# Mutational analysis of an antibody Fv designed against YtzH-like protein

Sequence of the target, YtzH-like protein: MTLNVSNQLALLSDILDEQHGECCASISECQQIGRLVQSILDQEQITDEQLLTILPEIYNYGRQGEYAQSLPNHVSSNKNNIRHWINAIEQTNLE

Starting Fv, with heavy (HC) and light (LC) chains each numbered sequentially: VH: QVQLVQSGAEVKKPGASVKVSCKASGYTFTDILMHWVRQAPGQGLEWIGYIFPVVGKTYYNQKFKNRVTMTRDTSTSTAYMELSRLRSEDTAVYYCARTAVRTGTPSRAFDIWGQGTTLTVSS VL: DIQMTQSPSSLSASVGDRVTITCKASQSVLWDGNNYLNWYQQKPGKAPKLLIYAASNLQSGVPSRFSGSGSGTDFTLTISPVQAEDFATYYCQQARSYPRTFGAGTKLELK

Modelled complex:
Amino acid sequence: MTLNVSNQLALLSDILDEQHGECCASISECQQIGRLVQSILDQEQITDEQLLTILPEIYNYGRQGEYAQSLPNHVSSNKNNIRHWINAIEQTNLE
Amino acid sequence: QVQLVQSGAEVKKPGASVKVSCKASGYTFTDILMHWVRQAPGQGLEWIGYIFPVVGKTYYNQKFKNRVTMTRDTSTSTAYMELSRLRSEDTAVYYCARTAVRTGTPSRAFDIWGQGTTLTVSS
Amino acid sequence: DIQMTQSPSSLSASVGDRVTITCKASQSVLWDGNNYLNWYQQKPGKAPKLLIYAASNLQSGVPSRFSGSGSGTDFTLTISPVQAEDFATYYCQQARSYPRTFGAGTKLELK
Repeated sequence: MTLNVSNQLALLSDILDEQHGECCASISECQQIGRLVQSILDQEQITDEQLLTILPEIYNYGRQGEYAQSLPNHVSSNKNNIRHWINAIEQTNLE
Repeated sequence: QVQLVQSGAEVKKPGASVKVSCKASGYTFTDILMHWVRQAPGQGLEWIGYIFPVVGKTYYNQKFKNRVTMTRDTSTSTAYMELSRLRSEDTAVYYCARTAVRTGTPSRAFDIWGQGTTLTVSS
Repeated sequence: DIQMTQSPSSLSASVGDRVTITCKASQSVLWDGNNYLNWYQQKPGKAPKLLIYAASNLQSGVPSRFSGSGSGTDFTLTISPVQAEDFATYYCQQARSYPRTFGAGTKLELK
């Protein structure tokens, strides 16, 4: 059963926040990021311009993490991006 | 090395359609937005829209929404833009461009552009 | 839509001069601490080339004589000193919102 878009955005934000703290980064989380973004976009419910802009960026981040020589280095190199993405999701997905 | 190679020049009559291709190499085509931008002779740059190749999601400038279709073939790493019901004012150079990916300051800039495809629409 | 106004539309300069091109957005392009304003150079018959991203960051391979400044709605591209190869048209572009929009361009002509 597919989560609704609001719950998928919240889950995406949670995964990114954990990676931002460098506590739980893994290849499987990077794969989950990619799947979540695809599922969110496939549902065609996103009309917010900021979300439409950042979701492809987050997808690319997850994919680059799957190929990274060092996942911790990949995460640390993207800390400013991750904070930016979390802010965009939270500003749009007001619960 | 990253590059975008576009299809060759086109000459069309008003009312026809054109389909321009953009083949990507040197990066993972599915993972990055592909934008299309045009430039009429002696004029500035005009954004047409984008496609996100992994899912095929498109977003069009409202000016073109009823006449433009963007597609892709992930097996050949190629993006396409089709413009229908052509008019003389569609005469322009059409570019594909990808969004930059950065680890520091986000920019959403177009860091790699195709060489351009010249479209001439005339009787 | 965010409209981008560039000035001047054209200017002439000699090699060695300092030139300044301005770009004004109809709405702020600052979001979450980032200015989504980019500068491109275009030579005749060529695709645009990214010069400056996020207002003030120099793209790799671009000479340091190019610099960008500004925030919010008002931005400046400075070329100092101008070289013969800098003859081109310069465009600003906002990436804060869709549609992406460009300034009308500034043509730099060498005397």

All structures and outcomes described here were computational predictions, and none was tested experimentally.

## F to W at HC position 52 and T to S at HC position 103

This variant was predicted to associate with the target about as readily as the starting design, which remained the template for further mutations. In CDR-H2, HC F52 lay against target L41, P56 and Y59. The larger indole kept all three and also reached V37 and L55. In CDR-H3, serine touched target S77 as threonine had. HC V101 gained contacts, whereas HC D31 lost target Y59 and HC V54 lost target Q38, so gains and losses may have cancelled.

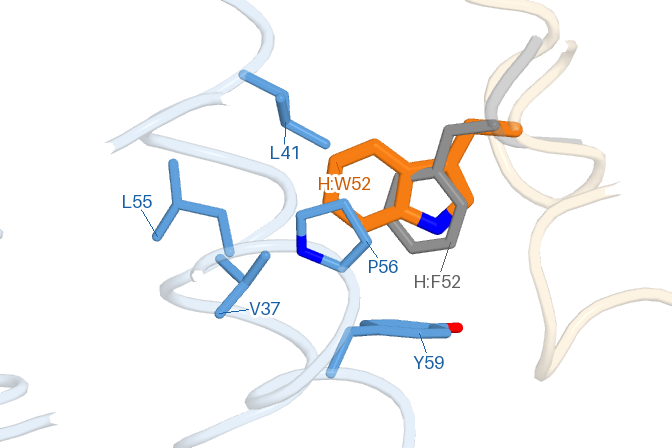
F to W at HC position 52, with the old side chain in gray, the new one in orange, and target V37, L41, L55, P56 and Y59 in blue. The close-ups each come from a single predicted structure, whose polar contacts are dashed; a bond that most other predictions lack is treated as absent in the text.

## V to W at HC position 54

Predicted binding after this mutation was far weaker, and valine was retained. HC V54, in CDR-H2, had rested against the helical target residues Q38 and Y59. The variant could not be placed reliably on the target, so its contacts were unknown. A bulky indole may have been too large for a site that accommodated valine.

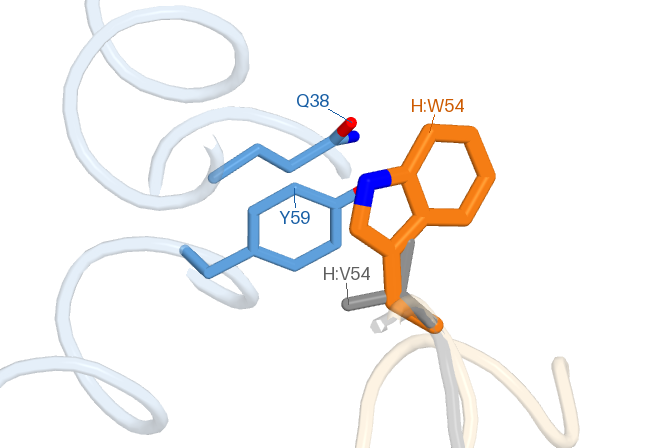
V to W at HC position 54, overlaid on the template pose beside target Q38 and Y59.

## F to I at HC position 52 and Y to R at LC position 98

Checked in silico, this variant appeared to be a much poorer binder and was set aside. No dependable binding geometry emerged. Isoleucine removed the flat ring that had met target L41, P56 and Y59. Arginine placed a flexible, charged side chain in CDR-L3, where LC Y98 had formed a backbone hydrogen bond to target E49. Either mutation, or both, could have caused the decline.

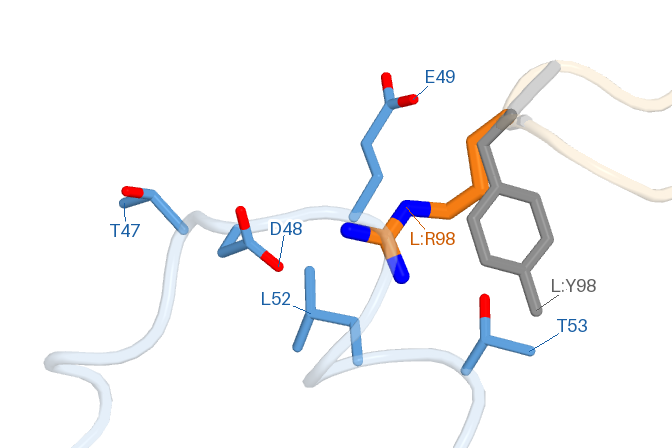
Y to R at LC position 98, overlaid on the template pose with target T47, D48, E49, L52 and T53.

## F to R at HC position 52 and R to N at HC position 102

The modelled grip of this variant on the target loosened greatly, and the template was kept. Its position on the target was uncertain. Arginine at HC position 52 would have brought a charge to the largely nonpolar patch of target L41, P56 and Y59, a plausible penalty. However, HC R102 in CDR-H3, which had made a backbone hydrogen bond to target N81, was also replaced, and this variant could not separate the two effects.

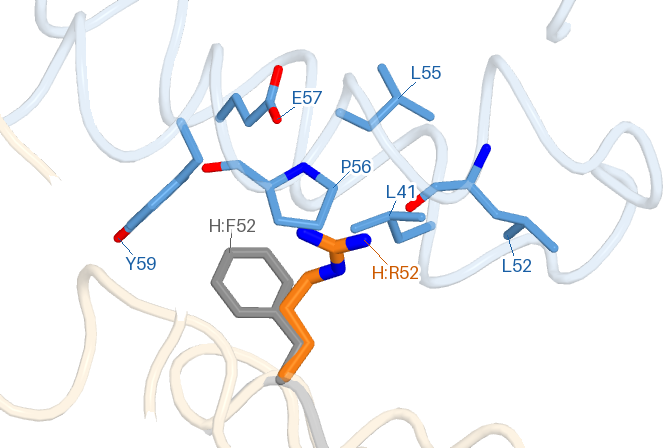
F to R at HC position 52, overlaid on the template pose with target L41, L52, L55, P56, E57 and Y59.

## W to F at LC position 31

The prediction judged this mutation detrimental, and it was not adopted. In CDR-L1, LC W31 had covered target Q50, H84 and A88. Phenylalanine kept the first two but no longer reached A88, suggesting that the site favored the broader ring system. Elsewhere, LC D32 gained contact with target H84, and the backbone hydrogen bond between HC R102 and target N81 disappeared.

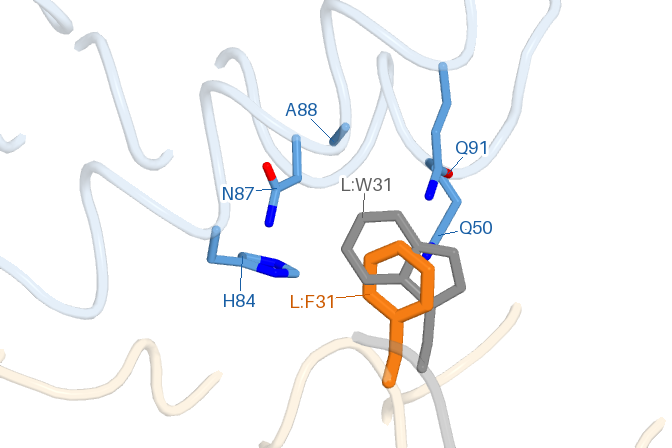
W to F at LC position 31, with target Q50, H84, N87, A88 and Q91.

## V to L at HC position 54

The leucine variant was predicted to associate less readily than the template and was dropped. No trustworthy pose was available to compare with valine's contacts to target Q38 and Y59. Leucine is also hydrophobic, but it is longer and branches farther from the backbone, so shape probably mattered here.

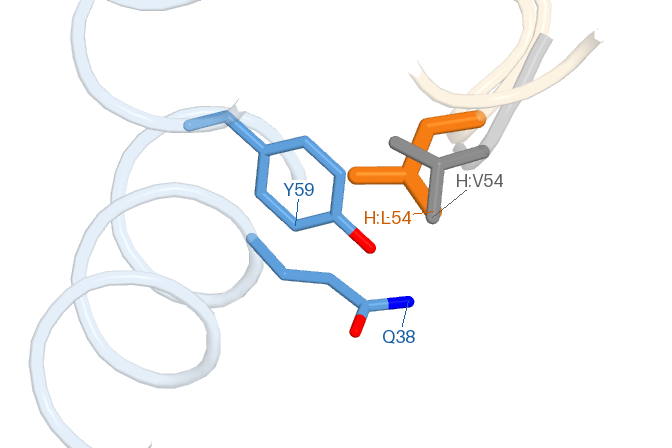
V to L at HC position 54, with target Q38 and Y59.

## V to E at HC position 54 and Y to L at LC position 36

Computed binding after these mutations was much weaker, and neither was carried forward. The complex could not be modelled with confidence. Glutamate introduced a charge where valine had lain against target Q38 and Y59, while leucine removed the ring and hydroxyl of LC Y36, a CDR-L1 residue that had hydrogen-bonded to target H84. Their separate contributions remained unresolved.

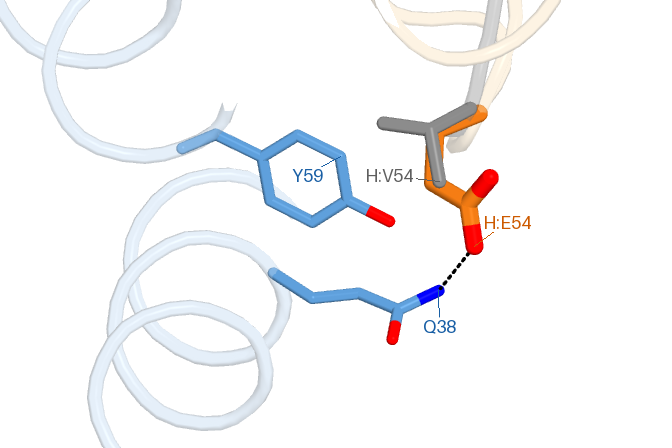
V to E at HC position 54, with target Q38 and Y59.

## Y to N at HC position 59

In silico, this variant appeared to bind about as well as the template, which stayed in place. HC Y59, in CDR-H2, had only grazed target E49 and L52, and asparagine made no consistent contact. HC V54 also lost its contact with target Q38. The tyrosine apparently contributed little in this template.

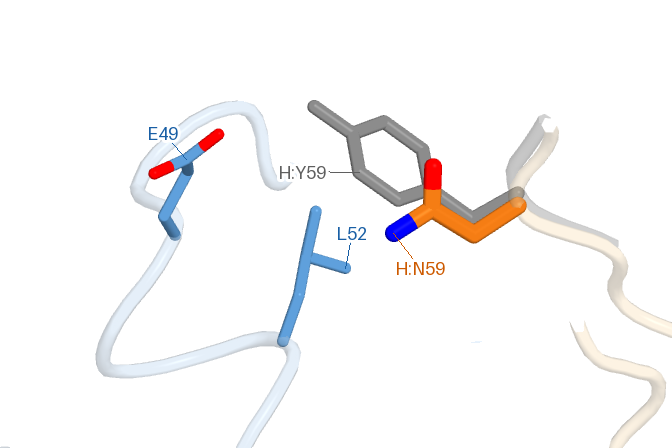
Y to N at HC position 59, with target E49 and L52.

## R to Y at HC position 108

The predicted grip on the target tightened, and this variant became the template. In CDR-H3, HC R108 had touched target T53 and formed a salt bridge with E57. Tyrosine gave up the salt bridge but lay against both residues and added a hydrogen bond to target H84. A rigid ring with a polar tip may have suited this surface better than a flexible cation, whose charge pairing is partly offset by the cost of shedding water.

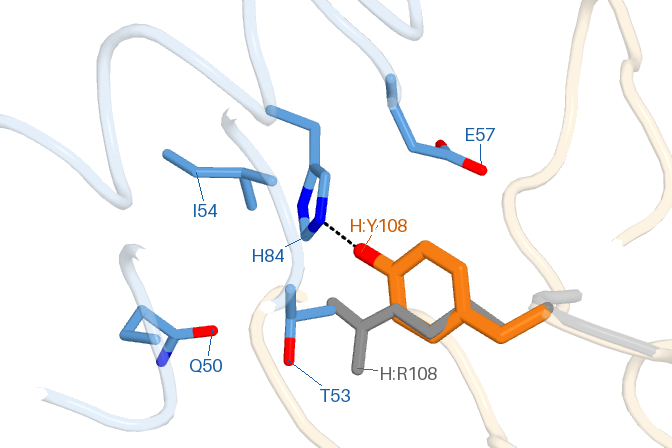
R to Y at HC position 108, with target Q50, T53, I54, E57 and H84.

## R to N at HC position 102

On its own, this mutation was computed to be inconsequential, and the template kept arginine. The backbone hydrogen bond to target N81 gave way to a glancing contact, and HC T103 lost target S77. These contacts therefore seemed dispensable. The result also pointed to arginine at HC position 52 as the likelier liability in the earlier pairing, although the template had since changed.

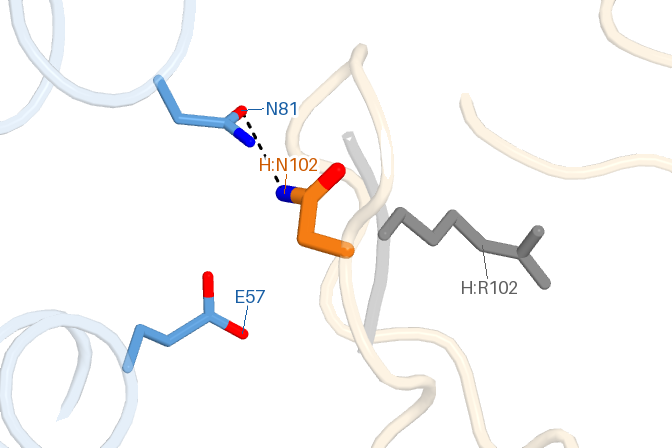
R to N at HC position 102, with target E57 and N81.

## D to T at LC position 32

This variant was expected to associate less readily than the template and was not retained. In CDR-L1, LC D32 had hydrogen-bonded to target H84 and N87 and rested against N87. Threonine bonded to and touched only H84, and HC Y108 lost its contact with target T53. The branch close to threonine's backbone may have fitted poorly, or its single hydroxyl may have been unable to bridge neighboring polar residues.

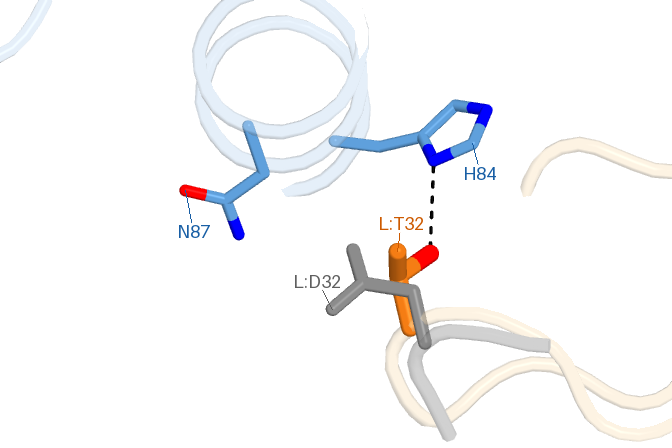
D to T at LC position 32, with target H84 and N87.

## V to I at HC position 54

Predicted binding after this mutation was about the same, so valine stayed. Isoleucine preserved the contacts with target Q38 and Y59. Like valine, and unlike leucine or tryptophan, it branches at the beta carbon, which suggested that this shape suited the site and that an extra carbon added little.

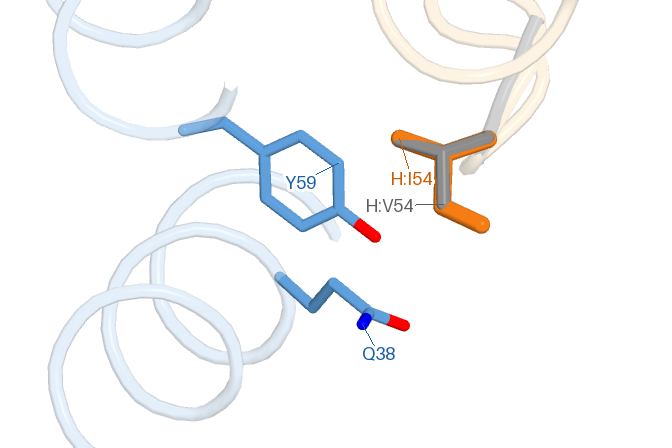
V to I at HC position 54, with target Q38 and Y59.

## Y to F at LC position 98

Checked in silico, this variant appeared to be a better binder and became the template, carrying LC F98 alongside HC Y108. Both tyrosine and phenylalanine lay against target E49 and made a backbone hydrogen bond to it. The hydroxyl was evidently unnecessary, but the unchanged contacts did not explain the gain.

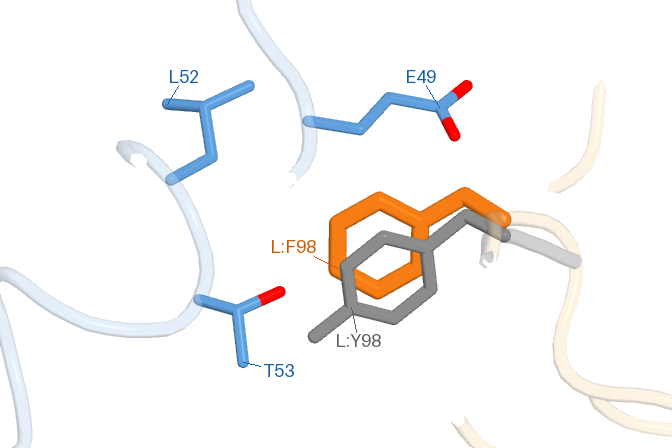
Y to F at LC position 98, with target E49, L52 and T53.

## R to N at HC position 102 and Y to F at LC position 36

The modelled grip of this variant tightened, and both mutations entered the template. LC F36 made a packing contact with target H84 in place of tyrosine's hydrogen bond. HC N102 lacked the backbone bond to target N81 and only brushed Q64 and N78, while HC T103 again lost target S77.

Because the HC mutation had been neutral alone, LC F36 was the likelier source of the gain, although it was never tested separately. With HC Y108 already hydrogen-bonded to target H84, a second hydroxyl there may have been redundant.

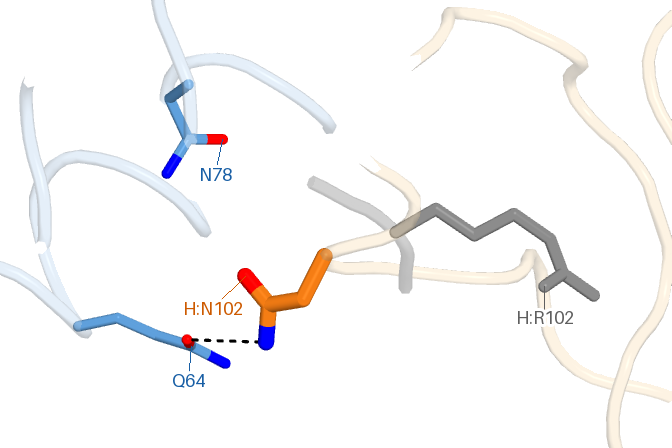
R to N at HC position 102, with target Q64 and N78.

## D to N at LC position 32

The prediction judged this mutation inconsequential, and aspartate was kept. In this template, LC D32 touched and hydrogen-bonded to target N87. Asparagine instead bonded to target H84 and Q91 and leaned against H84. LC W31 lost target N87 and Q91, while HC D31 gained a backbone hydrogen bond to target N60 and HC P106 reached target N81.

Since asparagine also gave up the charge and the N87 contact, those losses alone seemed unlikely to explain the threonine result. Shape or the ability to engage several polar partners fitted better, though the two variants came from different templates.

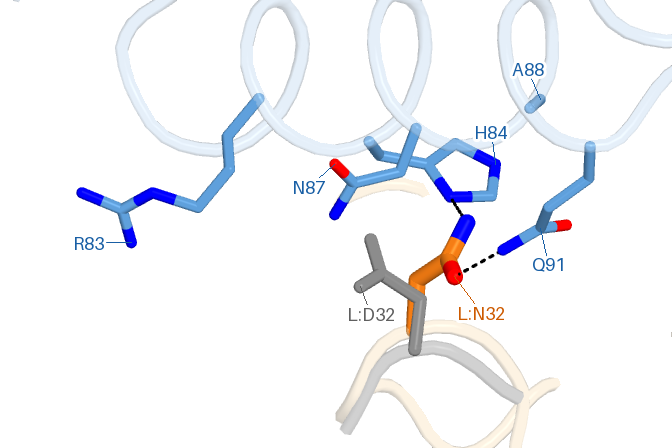
D to N at LC position 32, with target R83, H84, N87, A88 and Q91.

## Final design and target preferences

The best design combined R to N at HC position 102, R to Y at HC position 108, and Y to F at LC positions 36 and 98. It was predicted to bind far better than the starting Fv, and its interface was modelled with confidence.

Final sequence: VH: QVQLVQSGAEVKKPGASVKVSCKASGYTFTDILMHWVRQAPGQGLEWIGYIFPVVGKTYYNQKFKNRVTMTRDTSTSTAYMELSRLRSEDTAVYYCARTAVNTGTPSYAFDIWGQGTTLTVSS VL: DIQMTQSPSSLSASVGDRVTITCKASQSVLWDGNNFLNWYQQKPGKAPKLLIYAASNLQSGVPSRFSGSGSGTDFTLTISPVQAEDFATYYCQQARSFPRTFGAGTKLELK

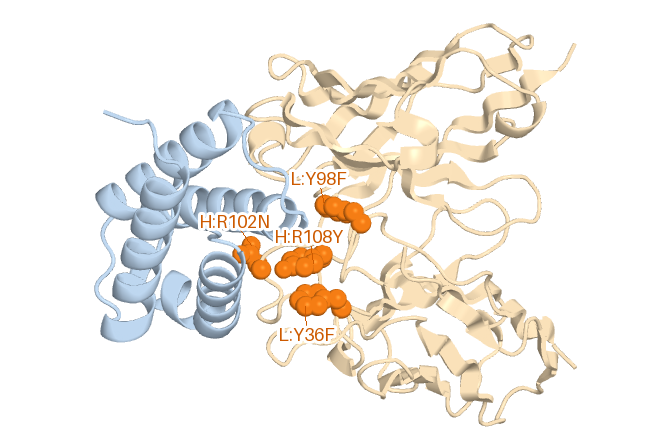
The whole final complex, with the target in pale blue, the Fv in pale orange, and side chains that differ from the start as orange spheres.

The predictions favored aromatic side chains around target H84. HC Y108 supplied a hydrogen bond to it while lying against target T53 and E57, LC F36 offered a plain ring, and LC W31 spread across target H84, N87, A88 and Q91. Beside them, LC position 32 accepted aspartate or asparagine. At target E49, phenylalanine was preferred to tyrosine at LC position 98.

On the patch formed by target Q38, L41, P56 and Y59, the predictions favored well-fitted hydrophobic residues: valine or isoleucine at HC position 54 and, judging only from paired mutations, phenylalanine or tryptophan at HC position 52. HC positions 59, 102 and 103 appeared tolerant of the replacements tried.

The predictions argued against leucine or tryptophan at HC position 54, phenylalanine at LC position 31 and threonine at LC position 32. Isoleucine or arginine at HC position 52, glutamate at HC position 54, leucine at LC position 36 and arginine at LC position 98 occurred only in strongly disfavored pairs, and so remained suspect without being individually implicated.